Shaping a minibinder for a Winogradskyella PsbP C-terminal domain-containing protein

The surface this binder covers is a spread of β-strands, bordered by helices and loops, where hydrophobic side chains mingle with polar ones. It belongs to a PsbP C-terminal domain-containing protein from Winogradskyella. The binder has 64 residues, arranged as an opening loop and two helices. Every structure and outcome here is a model's prediction, plausible but never verified by measurement.

Target sequence: MKTKITALALLFISTALFGQEGWKTLEQEEYAISYPKDWVSSDQKPQPSIQFLLLADEASQKEDLFRENINLNTEDLGGNDMDVEVYAKKSIDQISMQIPSAEIISNQNIKVDGQDAVAIVWSADFGNGMILKFKQIIITYNQKGYALTFSSSDAEYNQYIEVGDKILNSFKLAR

Starting binder: QFEVFNFLRFLIYIFILVFSPQLKKAKKKGDKKKVKKAIKLLESFEEIFRRMQQAEREREREQQ

A model of the two together, with the target as the first chain:
């Protein structure tokens, strides 16, 4: 009886997105996310932790080699219900340790669909003046870490971040 | 277990599925400027992946 309500919330993400004309929904058992119809979903999984990749339309790319994208990476926390702020701090430490040119631009506690999350924005020079800029939404839930990443060239970040934010904020966990 | 690489694994994904196909396109078009930039970026990613592998090996040694 009440199980329909929880399943309904997940299955009715498209209903919540009714006002977002021209969008598609990628729905999986544990989560859903919505994106514009001119973006492309890739189901290639080069590693087990990468769940999906959403690519901006190639026609929207300018002169650089970078195609703006959103991906989801997940991590099994080994039975640990880690606080999202703790997980985010560990993740930021990895950025600083592994990528010397990285600059953390912002770090904020937020909510995504009622779920506690941390949003970070950071950039790095990847060795040829190619500066990439990322906005990541970090979530811990049911002993898993989730990292949603919007990735862009620095030059095109401002152009794509408005759509990127709408995609990121459409993320919902199965509850 | 918490893995050293896991949060940053999206960089591998970007390299393989986003960046590498664009490099192939630039080579086909004969765009020498873009190819030269892409080679330097590839070298930078290889260094990042090497550092990640080294950190993972160090973590494995600490767990023995």
């Amino acid at each position: 009886m009440k199980t329909k309500i929880t399943a309904l919330a997940l299955l009715f993400i498209s209903t919540a997105l009714f006002g977002q004309e021209g969008w598609k929904t990628l729905e999986q058992e544990e989560y859903a996310i919505s994106y514009p119809k001119d973006w492309v979903s890739s189901d290639q999984k080069p590693q087990p932790s990468i769940q999906f990749l959403l690519l901006a339309d190639e026609a929207s790319q300018k002169e650089d080699l970078f195609r703006e994208n959103i991906n989801l990476n997940t991590e099994d926390l080994g039975g640990n219900d880690m606080d999202v702020e703790v997980y985010a701090k560990k993740s930021i430490d990895q950025i600083s340790m592994q990528i010397p040119s990285a600059e953390i631009i912002s770090n904020q506690n937020i909510k995504v669909d009622g779920q506690d999350a941390v949003a970070i924005v950071w950039s790095a020079d990847f060795g040829n003046g190619m500066i990439l800029k990322f906005k990541q939404i970090i979530i811990t839930y049911n002993q898993k870490g989730y990292a949603l990443t919007f990735s862009s060239s620095d030059a095109e970040y401002n152009q794509y971040i408005e759509v990127g934010d709408k995609i990121l904020n459409s993320f919902k966990l199965a509850r | 277990q918490f893995e050293v690489f896991n949060f940053l694994r999206f960089l591998i994904y970007i390299f393989i599925l986003v960046f590498s196909p664009q490099l192939k396109k630039a080579k086909k078009k004969g765009d020498k400027k873009k190819v030269k930039k892409a080679i330097k970026l590839l070298e930078s990613f290889e260094e990042i992946f090497r550092r990640m592998q080294q950190a993972e090996r160090e973590r494995e040694r600490e767990q023995q």

Each round changes the running best, which at first is the starting binder.

Problem. Round 1 makes F2D, K34Q and S44I. The binder's F2 rests on target K90 and its K34 on target L65, while its S44 hydrogen-bonds to the backbone of target F126. For binding, is this an upgrade or a downgrade?

Solution. A predicted downgrade, so it is dropped. The model finds no reliable placement for the binder. Isoleucine cannot make serine's side-chain hydrogen bond, which may matter, but any of the changes could be responsible.

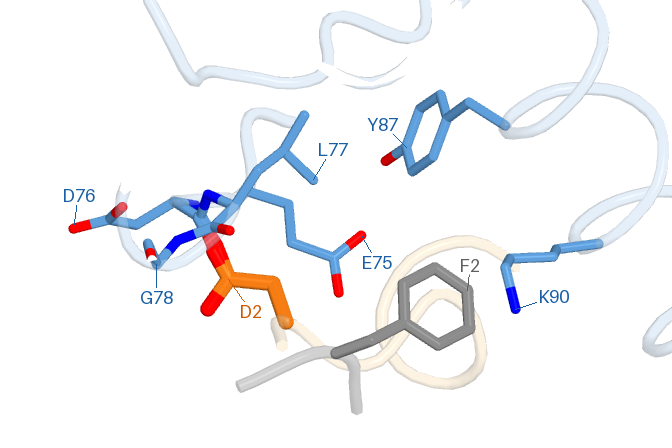
F2D near target Y87 and K90, with the old side chain gray, the new one orange and target residues blue. Here and below, any dashes link polar atoms that lie close in one sampled model; some don't hold up in repeat predictions, and the text doesn't count them.

Problem. Round 2 makes F2T, Y13S and I48T. Binder F2 touches target K90, and binder I48 target F126. In the first helix, Y13 lies among target P46, I50, F52, L53 and N71, hydrogen-bonding to the backbones of Q44 and L53. Does recognition of the target improve?

Solution. No, predicted recognition worsens, and the starting binder stays. Again the placement is uncertain. Serine probably cannot fill the space or reach the backbone as tyrosine does, though that change is not tested alone.

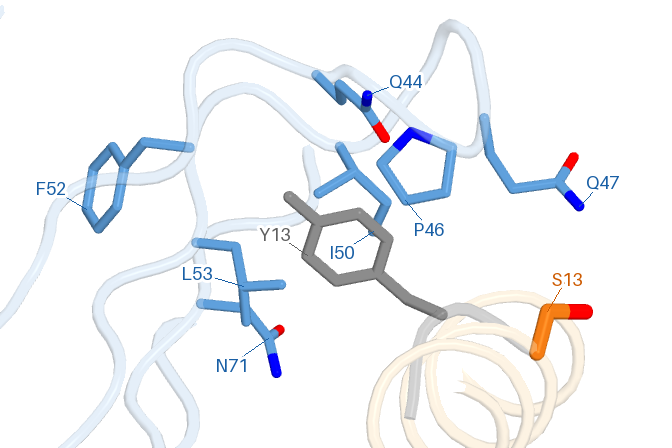
Y13S beside target Q44, P46, I50 and L53.

Problem. Round 3 makes K34R in the second helix, where lysine leans on target L65. How would you characterise the effect?

Solution. Neutral: predicted binding is essentially unaltered, so lysine stays. Arginine keeps L65, meets target D64 and hydrogen-bonds to the backbone of target K62. Binder V18 loses target L53, perhaps offsetting the gain.

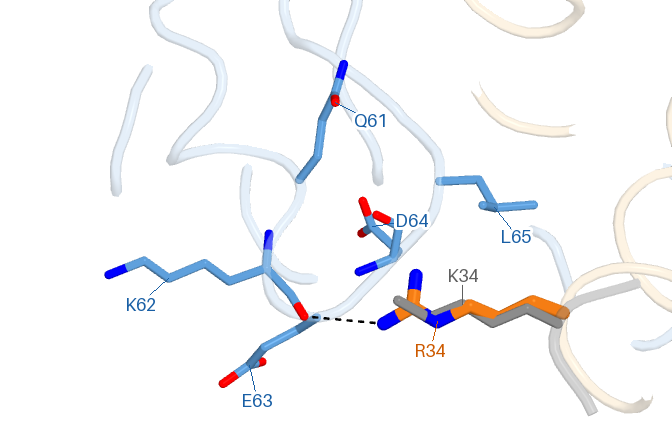
K34R beside target K62, D64 and L65.

Problem. Round 4 makes F7N in the opening loop. The phenylalanine nestles among target S91, I95, Q136, I138 and A147. Where does this variant stand against the running best?

Solution. Level in predicted binding, and it is not kept. Asparagine retains only S91, and binder V18 again loses target L53. The contacts do not explain why so much is shed so cheaply.

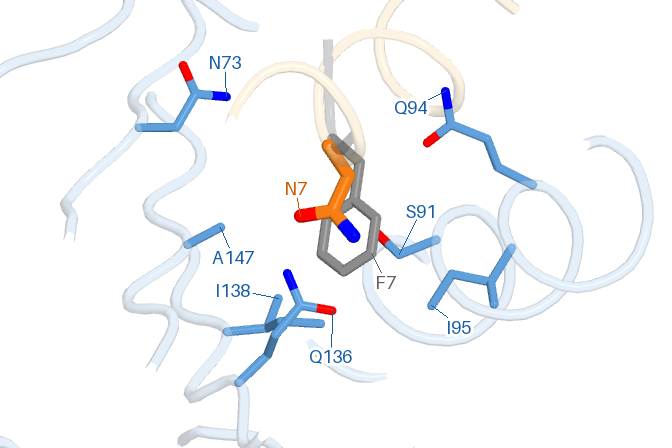
F7N near target S91, I95, Q136 and I138.

Problem. Round 5 makes F2Y, F10A and R51E. Binder F2 touches target K90, binder F10 sits against target W122, F134, Q136 and T149, and binder R51 hydrogen-bonds to the backbone of target Q98. Could these give a tighter hold?

Solution. No, the modelled hold stays similar, and none is kept. Y2 meets target L77, A10 meets target I50, and E51 has no lasting partner. Binder I14, F19 and F45 gain target L53, F66 and L132 respectively, which may compensate for the missing ring.

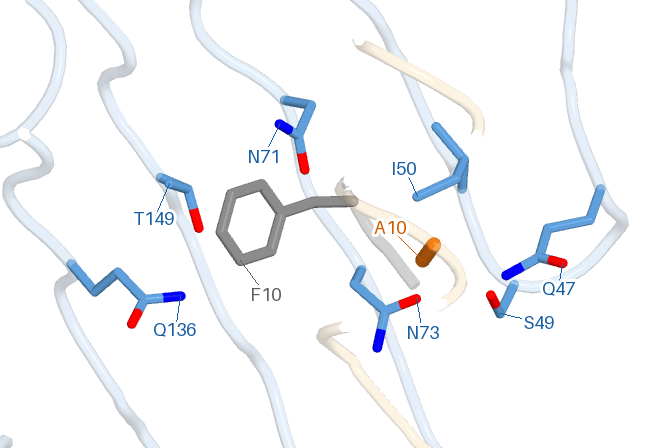
F10A near target I50, Q136 and T149.

Problem. Round 6 makes E3N, V4Y and L17H. In the binder's loop, E3 grazes target E75 and V4 grazes target Q94. In its first helix, L17 contacts target Q44 and L53. Upgrade or downgrade?

Solution. Neither; the prediction is a sideways move, and the starting binder remains. N3 and Y4 form backbone hydrogen bonds with target E75, and the tyrosine reaches target M82, Y87, K90 and Q94. H17 touches target P46 instead of leucine's partners, so gains and losses may cancel.

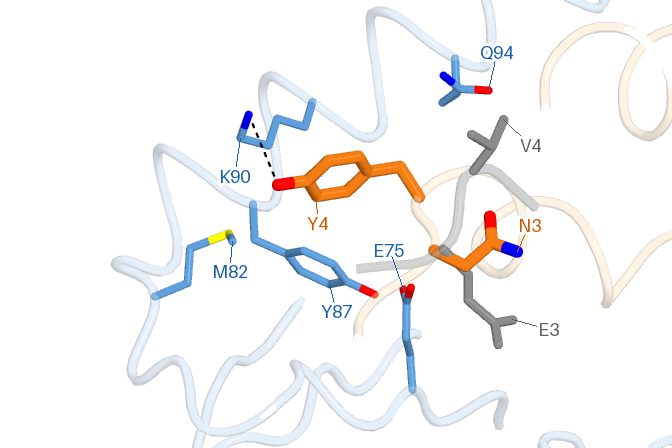
V4Y and E3N near target E75, M82, Y87 and K90, with the old binder laid onto the new pose.

Problem. Round 7 makes F2E, F7N and F10Y. These binder rings contact target K90, the target patch around I95 and I138, and the one around W122 and F134, respectively. Does recognition improve?

Solution. Yes, predicted recognition improves, and this becomes the running best. The binder shifts its seat. E2 has no stable partner, N7 hydrogen-bonds to target N73 and Y87, and Y10 lies against target Q47, S49, I50 and N73. Polar groups plausibly suit these polar neighbours. Since F7N alone was neutral, the gain seems to need at least one of its companions.

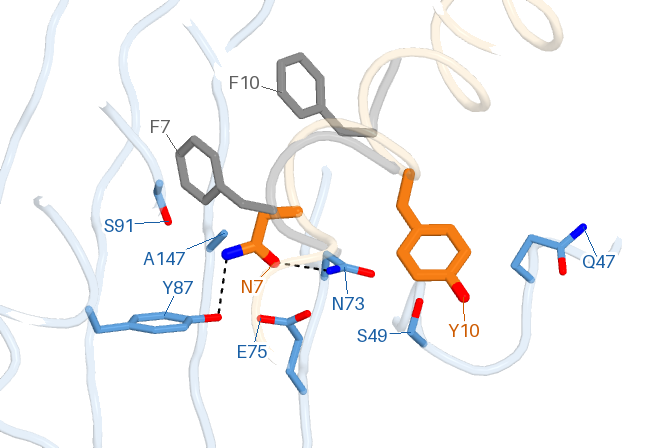
F7N and F10Y among target Q47, S49, N73 and Y87.

Problem. Round 8 makes F5D, K25R and M52Q. Binder F5 lies against target M82, Y87 and K90, with a backbone hydrogen bond to Q94. Binder K25 forms a salt bridge with target E58, and binder M52 touches target Q98. What is the effect on binding?

Solution. Unfavourable: predicted binding suffers, and the changes are discarded. R25 keeps the salt bridge and Q52 keeps its contact, but D5 only brushes target Q94. The likeliest cause is that a short, charged side chain cannot cover the greasy patch the ring occupied.

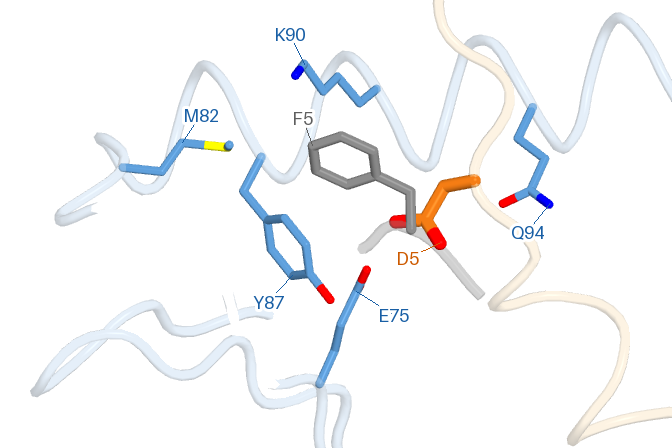
F5D beside target M82, Y87, K90 and Q94.

Problem. Round 9 makes E3K, reversing the charge of a binder loop residue with no consistent target partner. Where does this variant stand?

Solution. Level with the running best in predicted binding, so glutamate stays. Lysine only skims target E75, and binder N6 and N7 lose hydrogen bonds to target E75 and N73. Position 3 seems too peripheral for its charge to matter.

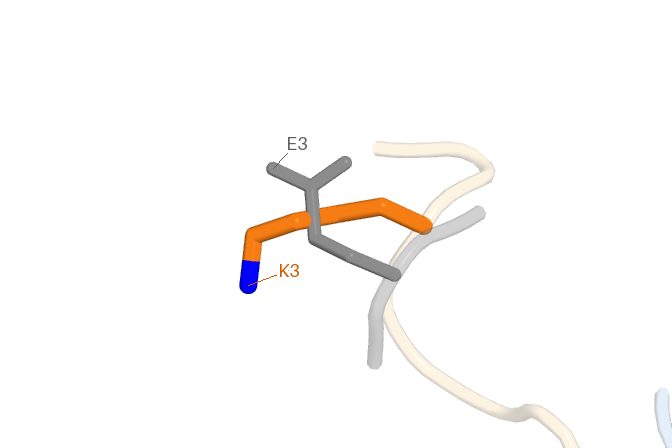
E3K, with no target residue close enough to be drawn.

Problem. Round 10 makes Y10S, I12V and K34M. Binder Y10 contacts target Q47, S49, I50 and N73, and binder I12 grazes target I99 and F126. Binder K34 touches target L65 and hydrogen-bonds to the backbone of E63. Could the hold tighten?

Solution. No, the expected hold is similar, and the running best stands. S10 hydrogen-bonds to target Q47, S49 and N73, perhaps making up for the ring. V12 falls out of contact, while M34 keeps target L65 without the hydrogen bond.

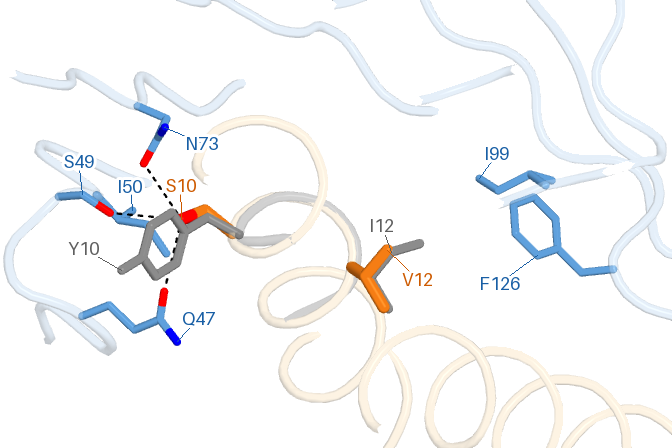
Y10S and I12V near target Q47, S49, N73 and F126.

Problem. Round 11 makes L41I in the second helix, where leucine rests against target F126 and M130. Is it an upgrade or a downgrade?

Solution. A predicted sideways move, so leucine stays. Isoleucine keeps M130 but loses F126. Binder Y10 gains hydrogen bonds to target Q136 and T149, while the opening loop loses some of its own. Either hydrophobic shape appears adequate here.

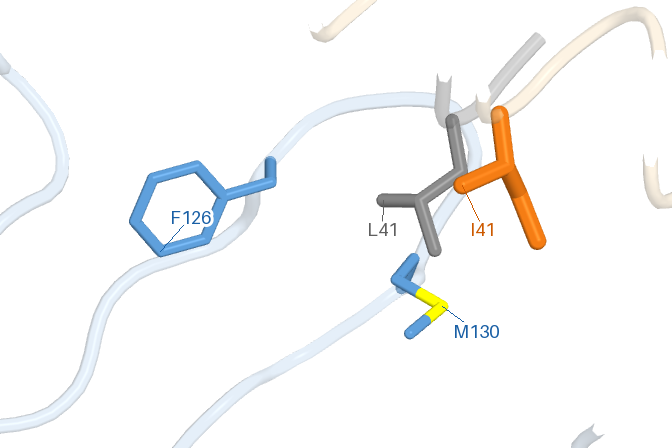
L41I beside target F126 and M130.

Problem. Round 12 makes L8I, F15Y and I48V. Binder L8 sits among target Q94, I95, Q98, I99 and W122. Binder F15 contacts target F66, F126, L132 and F134, and binder I48 also touches F126. Does recognition improve?

Solution. No, it is predicted to worsen, and all are dropped. I8 loses target Q94 and Y15 loses target F126, which V48 still touches. A hydroxyl in a hydrophobic cluster or altered branching at position 8 could spoil the fit, but their effects cannot be separated.

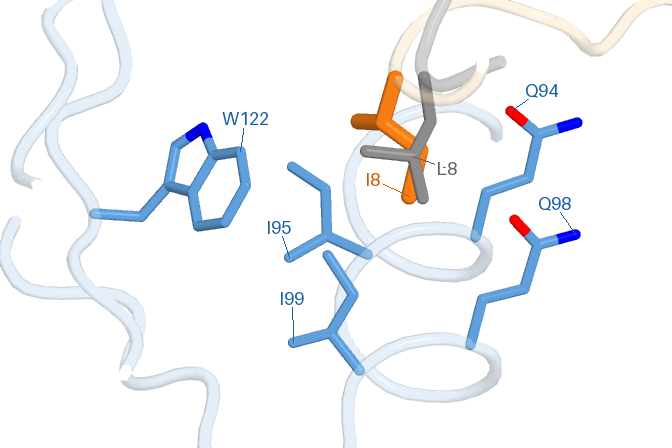
L8I among target Q94, I95, Q98, I99 and W122.

Problem. Round 13 makes Q22Y, K40Q and R51T. Binder Q22 touches target L65, binder K40 touches target N128, and binder R51 hydrogen-bonds to the backbone of target Q98. How would you characterise the result?

Solution. Unfavourable for predicted binding, so nothing carries forward. Y22 keeps L65 and adds a hydrogen bond to the backbone of target D64, but Q40 and T51 scarcely reach their partners. Shorter side chains may loosen the second helix, although R51 was replaced without net cost in round 5.

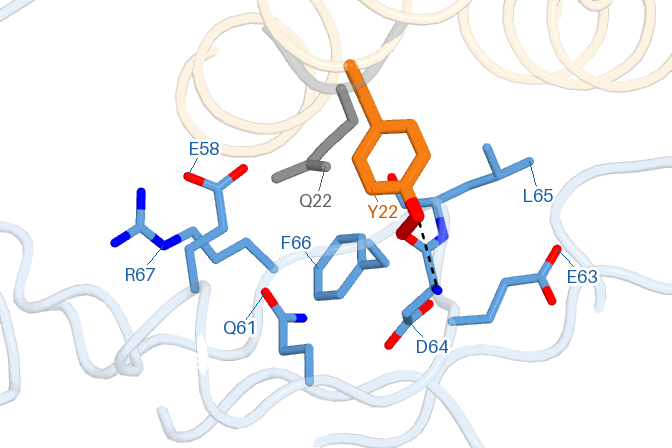
Q22Y beside target D64 and L65.

Problem. Round 14 makes N7D. This binder asparagine hydrogen-bonds to target N73 and Y87 and touches A147. Where does the variant stand against the running best?

Solution. Far ahead in predicted binding, and it takes over. Aspartate hydrogen-bonds to target Q98 instead. Binder N6 gains a hydrogen bond to target S91, and binder L8 trades side-chain contact with target Q94 and Q98 for a backbone hydrogen bond to Q98. The carboxylate, a good acceptor for glutamine's amide, probably helps reseat the loop against this target helix.

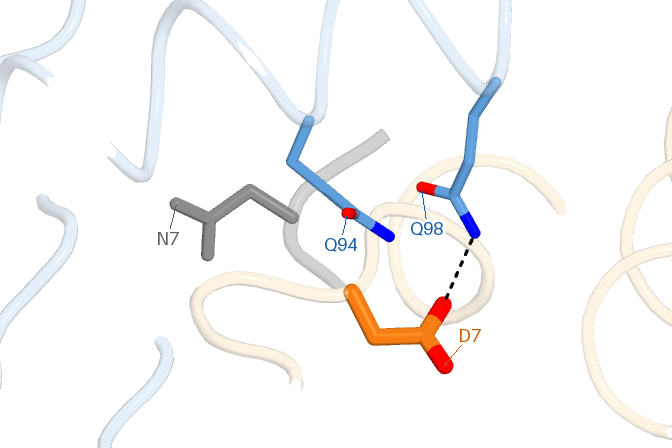
N7D near target Q94 and Q98, with the old binder laid onto the new pose.

Problem. Round 15 makes E3Y, where the binder's glutamate still has no regular target partner. Could a ring give a tighter hold?

Solution. No, the computed hold stays similar, and it is not adopted. Tyrosine merely brushes target G78, and binder Y13 loses target P46. Like lysine, the ring apparently finds little to grip.

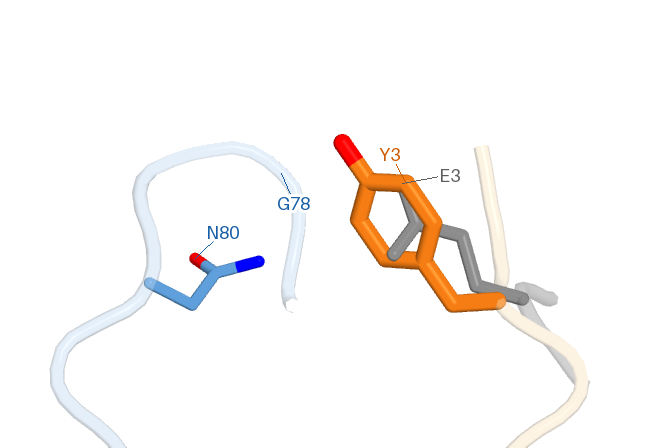
E3Y near target G78 and N80.

Problem. Round 16 makes F5L, V18I and K34R. Binder F5 contacts target L77, M82, Y87 and K90. Binder V18 touches target F66, with a backbone hydrogen bond to Q61, and binder K34 leans on target L65. Upgrade or downgrade?

Solution. A predicted upgrade, and all are kept. L5 retains its patch apart from L77, I18 adds target L55 and R67, and R34 hydrogen-bonds to the backbones of target Q61 and K62. Binder E56 gains hydrogen bonds to target Q94 and Q98. Fuller packing at position 18 may help, but no change can claim the credit, and K34R alone was neutral earlier.

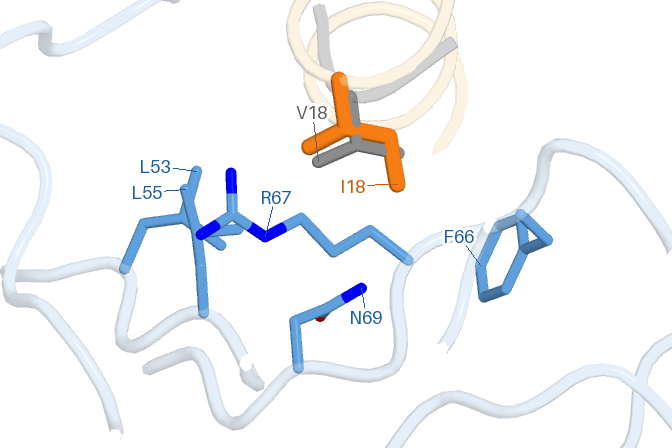
V18I among target L55, F66 and R67.

This last design is the overall best, with a confidently modelled interface and predicted binding far better than at the start. It carries F2E, F5L, F7D, F10Y, V18I and K34R.

Final binder: QEEVLNDLRYLIYIFILIFSPQLKKAKKKGDKKRVKKAIKLLESFEEIFRRMQQAEREREREQQ

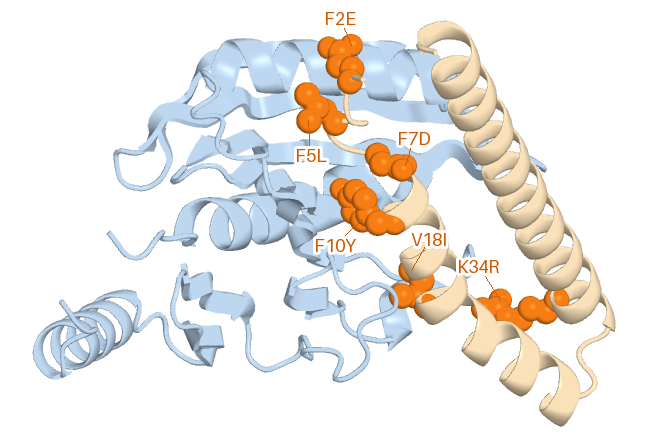
The final complex, with the target pale blue, the binder pale orange and side chains that differ from the start as orange spheres.

What does this target want? The predictions favour a hydrophobic first helix on the binder, with L8 against target I95 and W122, I14 against target I50 and L53, F15 in the target cluster of F66, F126, L132 and F134, and I18 against target L55 and F66. From the second helix, L41 covers target M130, while F45 and I48 cover target F126.

In the binder's loop they favour a hydrophobic residue at position 5, facing target M82 and Y87, and aspartate at 7, facing target Q98, the clearest single gain. Around the rim, binder K25 pairs with target E58, R34 bonds to the target backbone, and E56 bonds to target Q94 and Q98. Binder position 10 tolerates several side chains, and position 3 offers little.

Treat with caution aspartate at 5, serine at 13, isoleucine at 8 or 44, tyrosine at 15, and shortening positions 40 and 51 together. Each appears in a design predicted to bind worse, though always alongside other changes.